The feature that gives this site its character is an arginine on a short helix, a fixed positive charge with a threonine strand on one side and greasy loop residues nearby. It belongs to a Peptidase S1 domain-containing protein from Myxococcota, a member of the trypsin-like protease family, and the sequence below may be only one domain of it. The binder was a minibinder of 89 residues.

Target sequence: MPKLPALAALALLTLVGCQPETPSPPEASSTDVELLAAGFFVHPRGIVRPYCHGVLTDERFVLTAERCVSRVDPRELSFAVGGDGGYEMPVTERVDSGDGLVRLRLAAPLERGVPAFAPGPSPRTGDRLSVIAFTHTAAQEETPDARRYLVEVVEVRNDVLVADLRRGEPGCHGDFGAAAYDGGALVAIVSGTEAGGPTHPTSEVCRTRLLLTPLATANVR

Starting binder sequence: MDLLDADFDEADLILYLLDILFYNGILRYDPDEGSFTTSSGTKIRIGSSADIEVDGIRVHIVGVSRTVYRLRFEADDRVIRFYIFARKR

In silico complex, binder last:
């Protein structure tokens, strides 16, 4: 069930004061922004860095998982967004890191129309999040497309979310650096994985659980 | 090995191996030709293969297509297989 009606009602109640009667601008689809902000990393000469993704938090900065760049100078990589391969930008600097995340600076803005994101509230157990990642399987010989899949938070462990996902989803082998959204708000980044409990013969979830760092409490900007 | 069955500890090993291979120039991709060249000068295209050695680890690489290559190496008592992908330009 969508969570928007409750949030809209709360927002309306908080705006009871003296407000000018200015109509809200038309809402841009949050789905479009989520896909436009998503990207992946490439080595020099265009070799895709497997398992690794990132999200534009404004047009010059990318959040990703630290494990994607912990053993390589990130300046050896470019960040690529969906669409034609001409939409990639070299990484020039590791700006900040913490809680399994890293913020990277690009050589120039990627002009995708992505606004600077403010982090949404931390998810709780039972919340379902939309993860945006690139699939390099059936379209391996073509430009990859961003895909959306759902994960369910099954545990909040200190400041780390643990989430299950359906068997067969690409994230079952990890989508480090992928953005997770709740109702259009960027709330977390996939920062790791762990083995789940024993696989049951009738289980609809994959063996691997995603670990996500919630952005509201992360020690990285 | 099926990527869906991959151990996520294997993902860290795979990323480490790729950084050594590409950062040190041990494998170089030519996007115009659709081939890899090893440091010894061997070319790997569709349907060809080569063995290379990195830090005492033997890596087997097979050309599946112009942009898709399969790598295989052994770590401990496991055989790790994964694909690397090149973007078309």
């Amino acid at each position: 069930m969508p969570k928007l009606p409750a949030l809209a009602a709360l927002a309306l109640l908080t705006l009871v004061g003296c407000q000018p009667e200015t109509p809200s601008p038309p809402e841009a689809s949050s789905t479009d922004v989520e896909l436009l902000a998503a990207g992946f990393f490439v080595h020099p000469r265009g070799i895709v860095r497997p398992y690794c993704h990132g999200v534009l938090t404004d047009e010059r900065f990318v959040l990703t998982a630290e494990r994607c760049v912990s053993r390589v100078d990130p300046r050896e990589l470019s960040f690529a967004v969906g669409g034609d391969g001409g939409y990639e930008m070299p990484v020039t600097e590791r700006v900040d890191s913490g809680d399994g995340l890293v913020r990277l600076r690009l050589a120039a803005p990627l002009e995708r129309g992505v606004p600077a994101f403010a982090p949404g509230p931390s998810p709780r157990t039972g919340d379902r999040l939309s993860v945006i990642a690139f699939t390099h399987t059936a379209a391996q010989e073509e430009t990859p497309d961003a895909r959306r899949y759902l994960v369910e938070v099954v545990e909040v462990r200190n400041d780390v979310l643990v989430a299950d996902l359906r068997r067969g989803e690409p994230g079952c082998h990890g989508d480090f650096g992928a953005a997770a959204y709740d109702g259009g708000a960027l709330v977390a980044i996939v920062s790791g994985t762990e083995a789940g409990g024993p696989t049951h013969p009738t289980s609809e979830v994959c063996r691997t659980r995603l670990l996500l760092t919630p952005l509201a409490t992360a020690n990285v900007r | 090995m099926d990527l869906l069955d991959a151990d996520f500890d294997e993902a860290d090993l795979i990323l480490y191996l790729l950084d050594i291979l590409f950062y040190n120039g041990i494998l170089r991709y030519d996007p115009d030709e659709g081939s890899f060249t090893t440091s010894s000068g061997t070319k790997i295209r569709i349907g060809s293969s080569a063995d290379i050695e990195v830090d005492g680890i033997r890596v087997h690489i097979v050309g599946v297509s112009r942009t898709v290559y399969r790598l295989r190496f052994e770590a401990d008592d496991r055989v790790i297989r994964f694909y690397i992908f090149a973007r078309k330009r």

That arginine is the target's R67, and in the starting model the binder's D12 formed a salt bridge with it. D12 sits on the binder's first helix, which ran across the target's R49, P50, Y51 and C52. The binder's last strand and tail lay along a second region, where F85 paired backbone to backbone with the target's V48 and R87 reached the target's E88. Between the two, the binder's F22, Y29 and F36 covered the target's I47.

The structures and the binding outcomes alike were computed from models; nothing here was measured in a laboratory. Each candidate was built on the current lead, the best design up to that point, and replaced it only if predicted to bind better.

Candidate 1: V68→H/K88→Y

Both swaps were on the binder's far side from helix 1. V68, on strand 6, only grazed the target's Q140, and K88, in the tail, lightly brushed the target's E141 and E142.

The V68→H/K88→Y variant was predicted to bind the target less tightly than the current lead, so the starting design stayed in place. H68 did gain contacts, resting against the target's A138, A139 and E141, and its side chain hydrogen-bonded to the backbone of E141. Y88 held no lasting contact. One likely factor is the loss of lysine's positive charge beside two acids, though the whole pose also shifted.

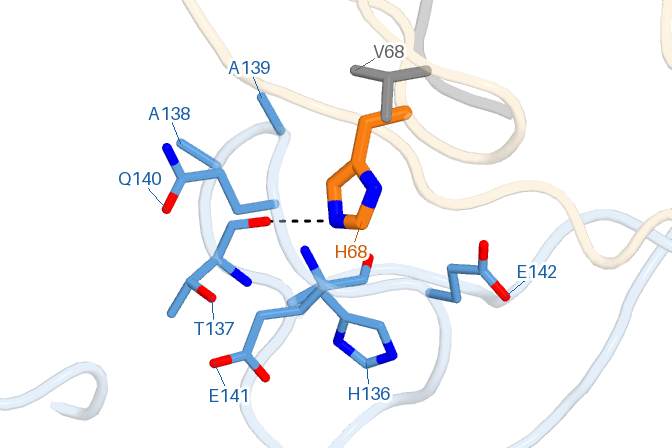
Close-up of V68→H, with the old side chain in gray, the new one in orange and target residues including Q140 and E141 in blue. Dashes in these pictures mark polar contacts in a single prediction; some don't hold up in repeat predictions, and the text doesn't count them.

Candidate 2: L3→F/L15→E

L15 sat mid-helix against the target's R49, P50 and C52. L3, in the loop before the helix, made slight contact with the target's Y51 and H173.

Predicted binding verdict for L3→F/L15→E in the binder: much worsened. The lead did not change. The model could not place this variant reliably, so there were no new contacts to read. Putting a charge where a greasy side chain had met P50 may have contributed, but the two swaps were not separated.

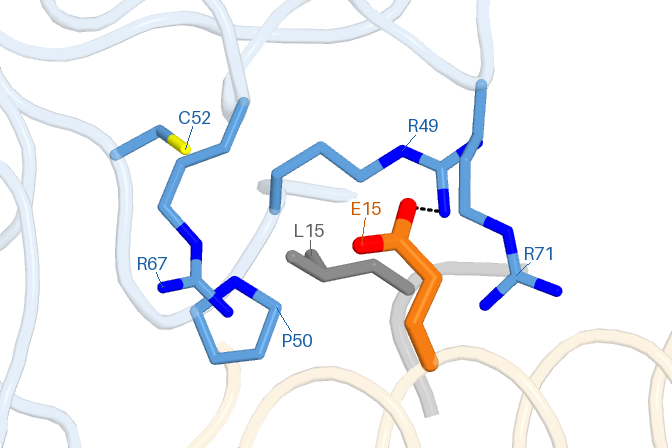
Close-up of L15→E, with the target's R49, P50, C52, R67 and R71 drawn.

Candidate 3: F85→Y

F85, on the binder's last strand, paired through its backbone with the target's V48, while its ring lay against V48 and H136.

The F85→Y change seemed, by prediction, to help, and Y85 was carried forward. The backbone pairing with V48 survived. The ring now touched the target's H136, T137 and A138, and the side chain hydrogen-bonded to the backbone of A138. Tyrosine differs from phenylalanine only by a hydroxyl, so that added polar contact is the likely reason.

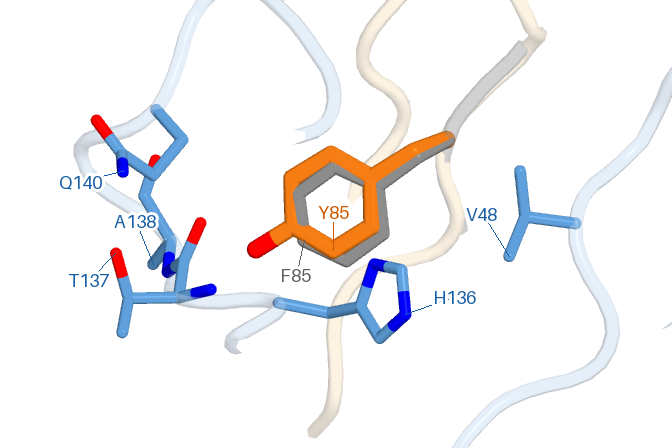
Close-up of F85→Y, with the target's V48, H136, T137, A138 and Q140 drawn.

Candidate 4: D9→T

In the current lead, D9 on helix 1 made a salt bridge with the target's R67 and a hydrogen bond to T193.

Engineered into the current lead, D9→T was predicted to loosen binding to the target, and it was set aside. T9 kept the hydrogen bond to T193 and lay against T193 and E194, but the salt bridge was gone. Threonine carries no charge, so losing a negative group near R67 probably mattered.

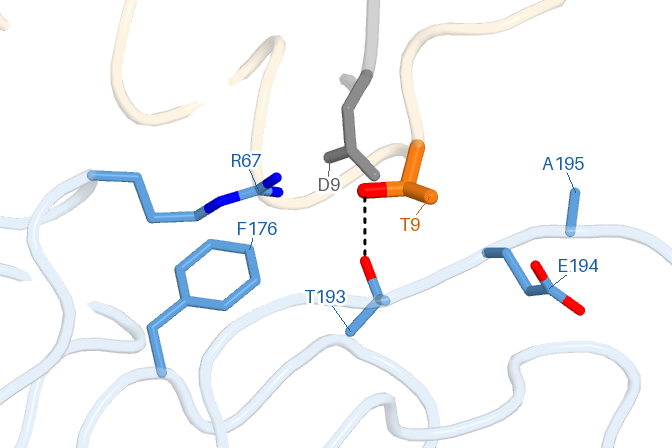
Close-up of D9→T, with the target's R67, F176, T193, E194 and A195 drawn.

Candidate 5: Y23→L

Y23, near the end of helix 1, rested against the target's E76.

When Y23→L was introduced into the current lead, predicted binding was left essentially unchanged, so the lead kept its tyrosine. L23 met more of the target: H43, P44 and V72 as well as E76. The neighboring D19 also gained a hydrogen bond to H43. The contacts don't explain why this wider footprint brought no predicted gain.

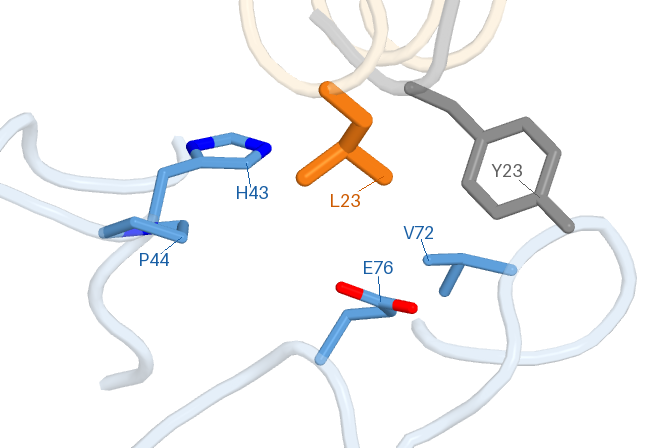
Close-up of Y23→L, with the target's H43, P44, V72 and E76 drawn.

Candidate 6: L15→F/Y29→F/Y85→R

This candidate touched three separate patches. L15 lay against the target's R49, P50 and C52; Y29, on strand 1, covered I47; and Y85 had its contacts with V48, H136, T137 and A138.

The L15→F/Y29→F/Y85→R variant was expected to bind the target far less tightly than the current lead, which stood. The model gave no reliable placement, so new contacts could not be described. With three swaps at once, the blame can't be assigned to any of them.

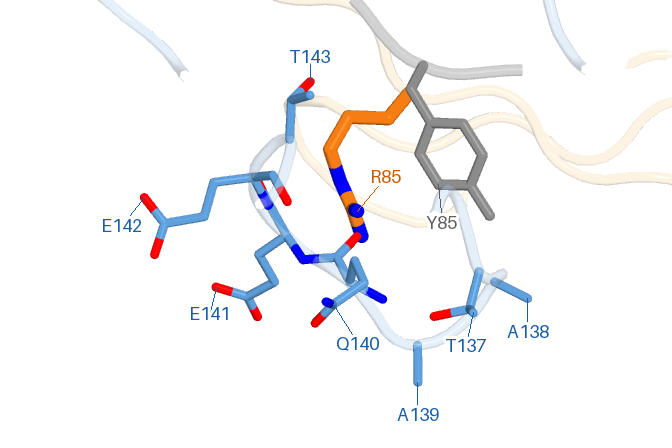
Close-up of Y85→R, the variant laid onto the earlier design's pose, with target residues T137 through T143 drawn.

Candidate 7: E10→L/Y85→L

E10, on helix 1, only skimmed the target's H173. Y85 still combined its backbone pairing to V48 with its side-chain hydrogen bond to the backbone of A138.

Predicted binding verdict for E10→L/Y85→L in the binder: worsened, and by a wide margin. The lead was kept. L85 held the pairing with V48 and touched V48 and P144, while L10 found nothing lasting. Elsewhere, V68 reached the target's A139 and R87 reached V48. Leucine cannot make tyrosine's side-chain hydrogen bond, which may be part of the loss, but E10→L changed at the same time.

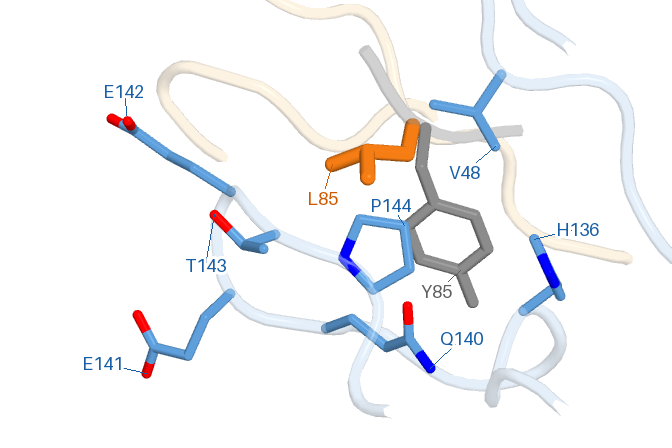
Close-up of Y85→L, with target residues including V48, H136, Q140, E141 and P144 drawn.

Candidate 8: D9→Y

D9 was again the position changed, with its salt bridge to the target's R67 and its hydrogen bond to T193.

The D9→Y change seemed, by prediction, to hurt badly, and D9 stayed. Y9 made no durable contact with the target. The likely reason is that a bulky, uncharged ring took the place of a small acid beside R67.

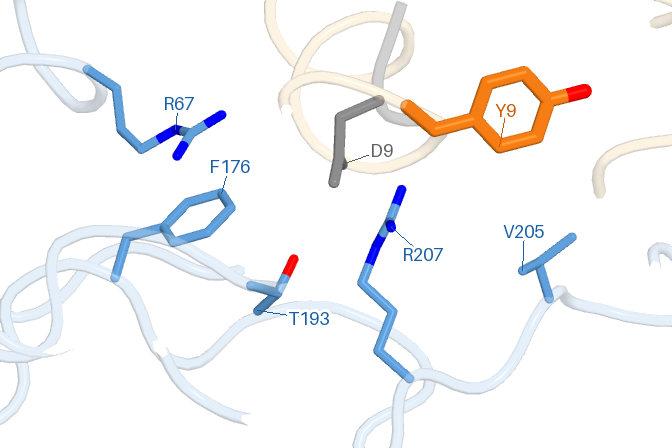
Close-up of D9→Y, with the target's R67, F176, T193, V205 and R207 drawn.

Candidate 9: A11→D/Y23→F/K88→R

A11, on helix 1, touched the target's Y51 and F176. Y23 rested on E76. K88 lay against E142, and its side chain hydrogen-bonded to the backbone of E141.

Engineered into the current lead, the A11→D/Y23→F/K88→R combination was predicted to loosen binding severely, and none of it was kept. D11 gained a salt bridge with the target's R207 and kept F176, but lost Y51. F23 spread over H43, P44, V72 and E76, while R88 lost its footing altogether. The new salt bridge evidently did not make up for the rest, and the trio leaves open which swap did the damage.

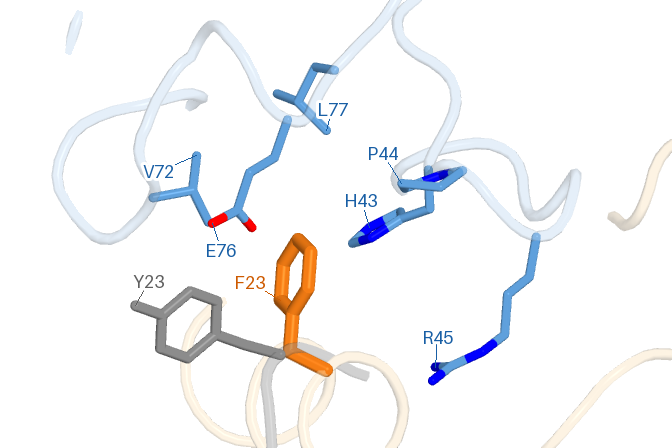
Close-up of Y23→F, with the target's H43, P44, R45, V72, E76 and L77 drawn.

Candidate 10: D9→E

This swap lengthened the D9 side chain by one carbon while keeping its negative charge. D9's partners were still the target's R67 and T193.

When D9→E was introduced into the current lead, binding was predicted to be essentially unchanged, and the lead kept D9. E9 showed no lasting contact with the target, so the contacts alone don't account for the steadiness. A negative charge in the neighborhood of R67 may be enough.

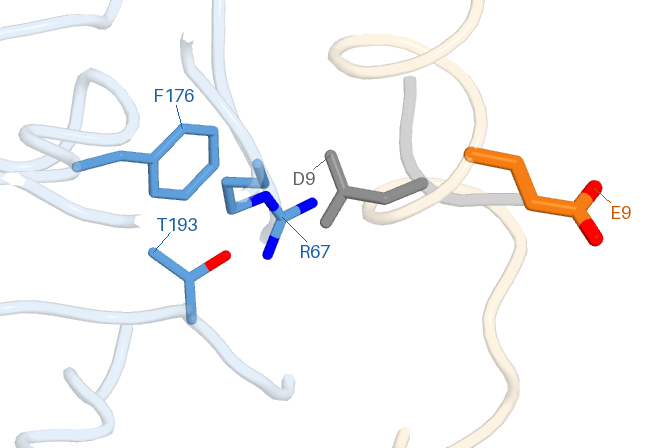
Close-up of D9→E, with the target's R67, F176 and T193 drawn.

Candidate 11: Y29→F

Y29, on the binder's first strand, lay against the target's I47. The swap removed only its hydroxyl.

The Y29→F variant was predicted to bind the target less tightly than the current lead, so Y29 stayed. F29 still covered I47, and E10 even gained contact with the target's H173, including a hydrogen bond. The target contacts therefore don't explain the loss.

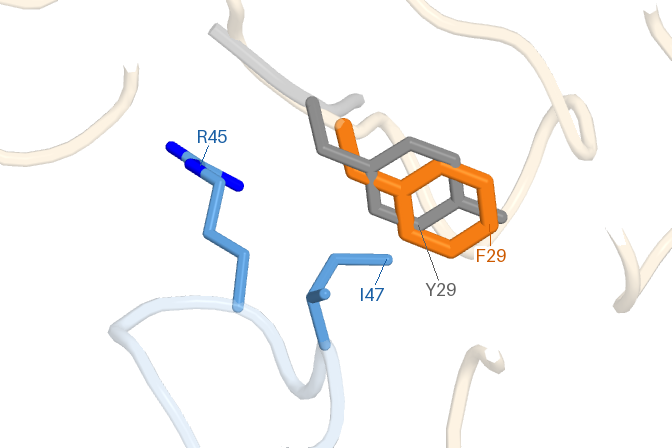
Close-up of Y29→F, with the target's R45 and I47 drawn.

Candidate 12: Y23→L/R70→I

Y23 rested on the target's E76. R70, on strand 6, had no lasting contact with the target.

Predicted binding verdict for Y23→L/R70→I in the binder: improved. Both swaps were carried forward. L23 touched the target's H43, P44 and E76, D19 hydrogen-bonded to H43, and R87 reached V42. I70 still made no target contact. Y23→L alone had been steady, so the gain points to R70→I or to the pairing, by a route the contacts don't show.

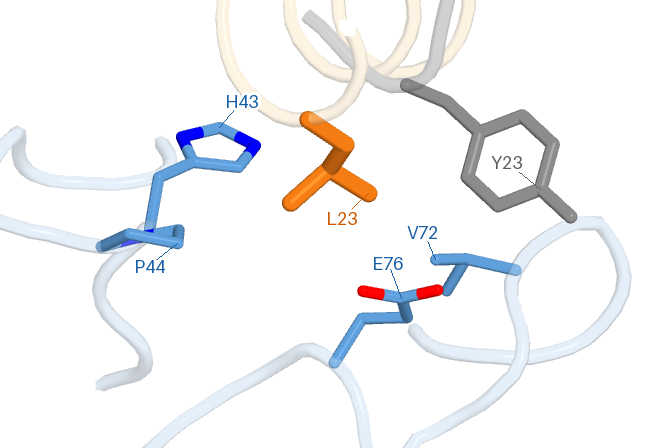
Close-up of Y23→L, with the target's H43, P44, V72 and E76 drawn.

Candidate 13: F82→H

F82, on the binder's last strand, did little more than graze the target's H200.

The F82→H change seemed, by prediction, to hurt a great deal, and F82 stayed. H82 actually met the target more fully, at P50 and Y51, and L23 added V72. R87, however, gained G46 but lost A80 and its side-chain hydrogen bond to the backbone of V81. Replacing a large greasy ring with a more polar one may have cost more than the new contacts returned.

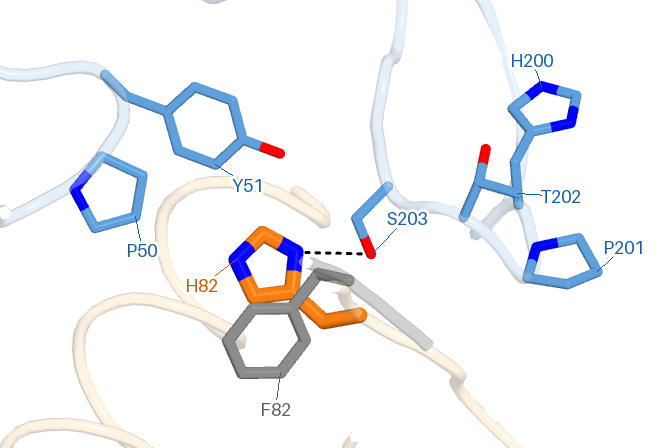
Close-up of F82→H, with target residues including P50, Y51 and H200 drawn.

Candidate 14: F8→D/A11→I/V68→K

F8, early in helix 1, lay against the target's R71. A11 touched Y51 and F176, and V68 skimmed Q140 and E141.

Engineered into the current lead, the F8→D/A11→I/V68→K combination was predicted to tighten binding to the target, and all three swaps were carried forward. D8 formed a salt bridge with R67 and hydrogen bonds to T193, both to its side chain and to its backbone. I11 kept Y51 and F176, K68's side chain hydrogen-bonded to the backbone of Q140, and D5 came to rest on V205. An acid facing R67 is a plausible source of the gain, but the three were never tested apart.

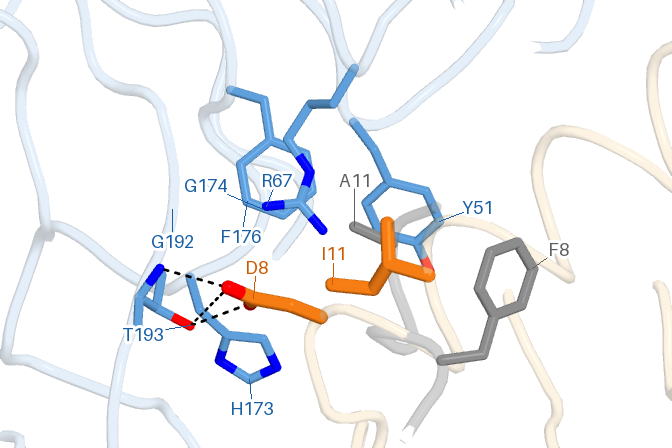
Close-up of F8→D/A11→I, the old binder laid onto the new pose, with target residues including Y51, R67, F176 and T193 drawn.

Candidate 15: D30→E

D30, on strand 1, had no lasting partner on the target.

When D30→E was introduced into the current lead, predicted binding was left essentially unchanged, and D30 was retained. E30 did form a salt bridge with the target's R45. If that bridge contributed anything, it was too little to show in the prediction.

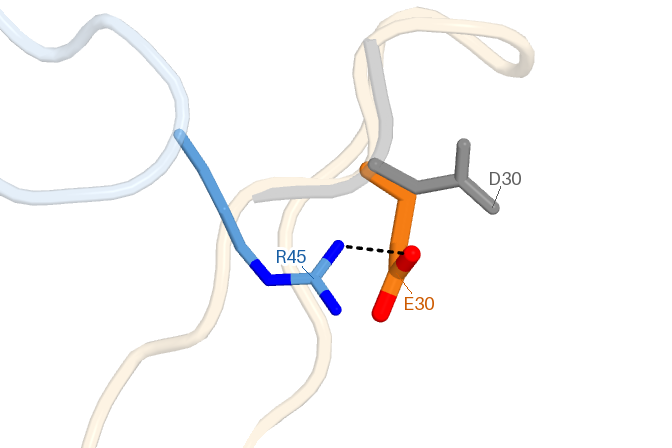
Close-up of D30→E, with the target's R45 drawn.

Candidate 16: Y16→F/D19→K/L23→Q

All three swaps were on helix 1. Y16 lay against the target's R71. D19 made a salt bridge with R49, hydrogen-bonded to H43 and touched V72. L23 covered H43, P44 and E76.

The Y16→F/D19→K/L23→Q variant was expected to bind the target far less tightly than the current lead, which was left as it was. No reliable placement emerged, so its contacts are unknown. D19→K put a positive charge where an acid had faced R49, a likely contributor, though not one that was isolated.

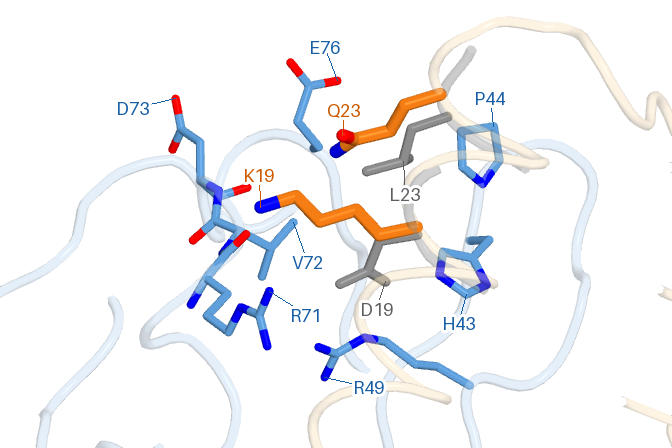
Close-up of D19→K/L23→Q, the variant laid onto the earlier design's pose, with target residues including H43, P44, R49 and E76 drawn.

Candidate 17: L3→M/I14→M/F82→L

I14, on helix 1, lay against the target's Y51. F82 only skimmed that same tyrosine, and L3 had no lasting contact.

Predicted binding verdict for L3→M/I14→M/F82→L in the binder: steady. The lead was not replaced. M3 now rested on Y51, while M14 and L82 each touched it lightly. K68 gained a side-chain hydrogen bond to the backbone of A138, and Y85 one to the backbone of T137. All three swaps traded one greasy side chain for another, which may be why so little changed.

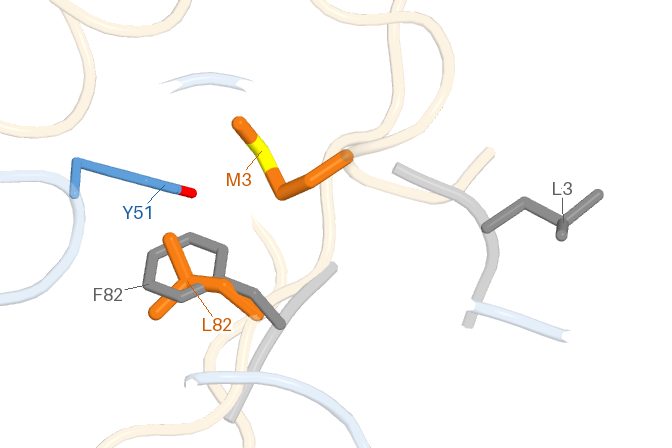
Close-up of L3→M/F82→L, the old binder laid onto the new pose, with the target's Y51 drawn.

The overall best was therefore the design from candidate 14, carrying F8→D, A11→I, Y23→L, V68→K, R70→I and F85→Y. It was predicted to bind far better than the starting design.

Final binder sequence: MDLLDADDDEIDLILYLLDILFLNGILRYDPDEGSFTTSSGTKIRIGSSADIEVDGIRVHIVGVSRTKYILRFEADDRVIRFYIYARKR

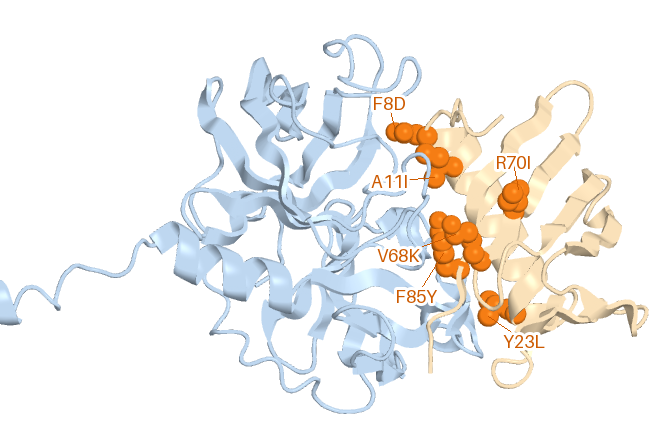
The whole final complex, with the target in pale blue, the binder in pale orange and the side chains that differ from the start as orange spheres.

What this target wants from a binder

The predictions favor acids around the target's R67 and T193. In the final model, D8 and D12 both made salt bridges with R67. At position 9, either acid was tolerated, while threonine and tyrosine were predicted to be worse. D8 arrived with two other swaps, so its own share is uncertain.

Along the target's P50, Y51 and F176, the predictions favor greasy side chains: I11, I14, L15 and L18 in the final design. Charged swaps at 11 and 15 appeared only in combinations that fared badly, as did L15→F, so size may matter too. Toward the target's H43 and P44, L23 served well, and tyrosine there was about equal when tested alone. D19 beside R49 is best left acidic, though its lysine swap was never tested alone.

Over the target's I47, the model kept Y29, F22 and F36. Removing Y29's hydroxyl was predicted to hurt, for reasons the contacts don't reveal. At position 85, tyrosine was predicted to beat phenylalanine; leucine and arginine appeared there only in failed combinations.

Near the target's acids E88, E141 and E142, positive side chains suit the charge: R87 and K88 made salt bridges in the final model, and K68 hydrogen-bonded close by. Position 82 calls for caution, since histidine gained contacts there yet was predicted to be much worse. More contacts did not reliably mean better predicted binding. What to avoid, on this evidence, is removing the negative charge near R67, placing a positive charge near R49, or putting charged groups on the greasy stretch of helix 1.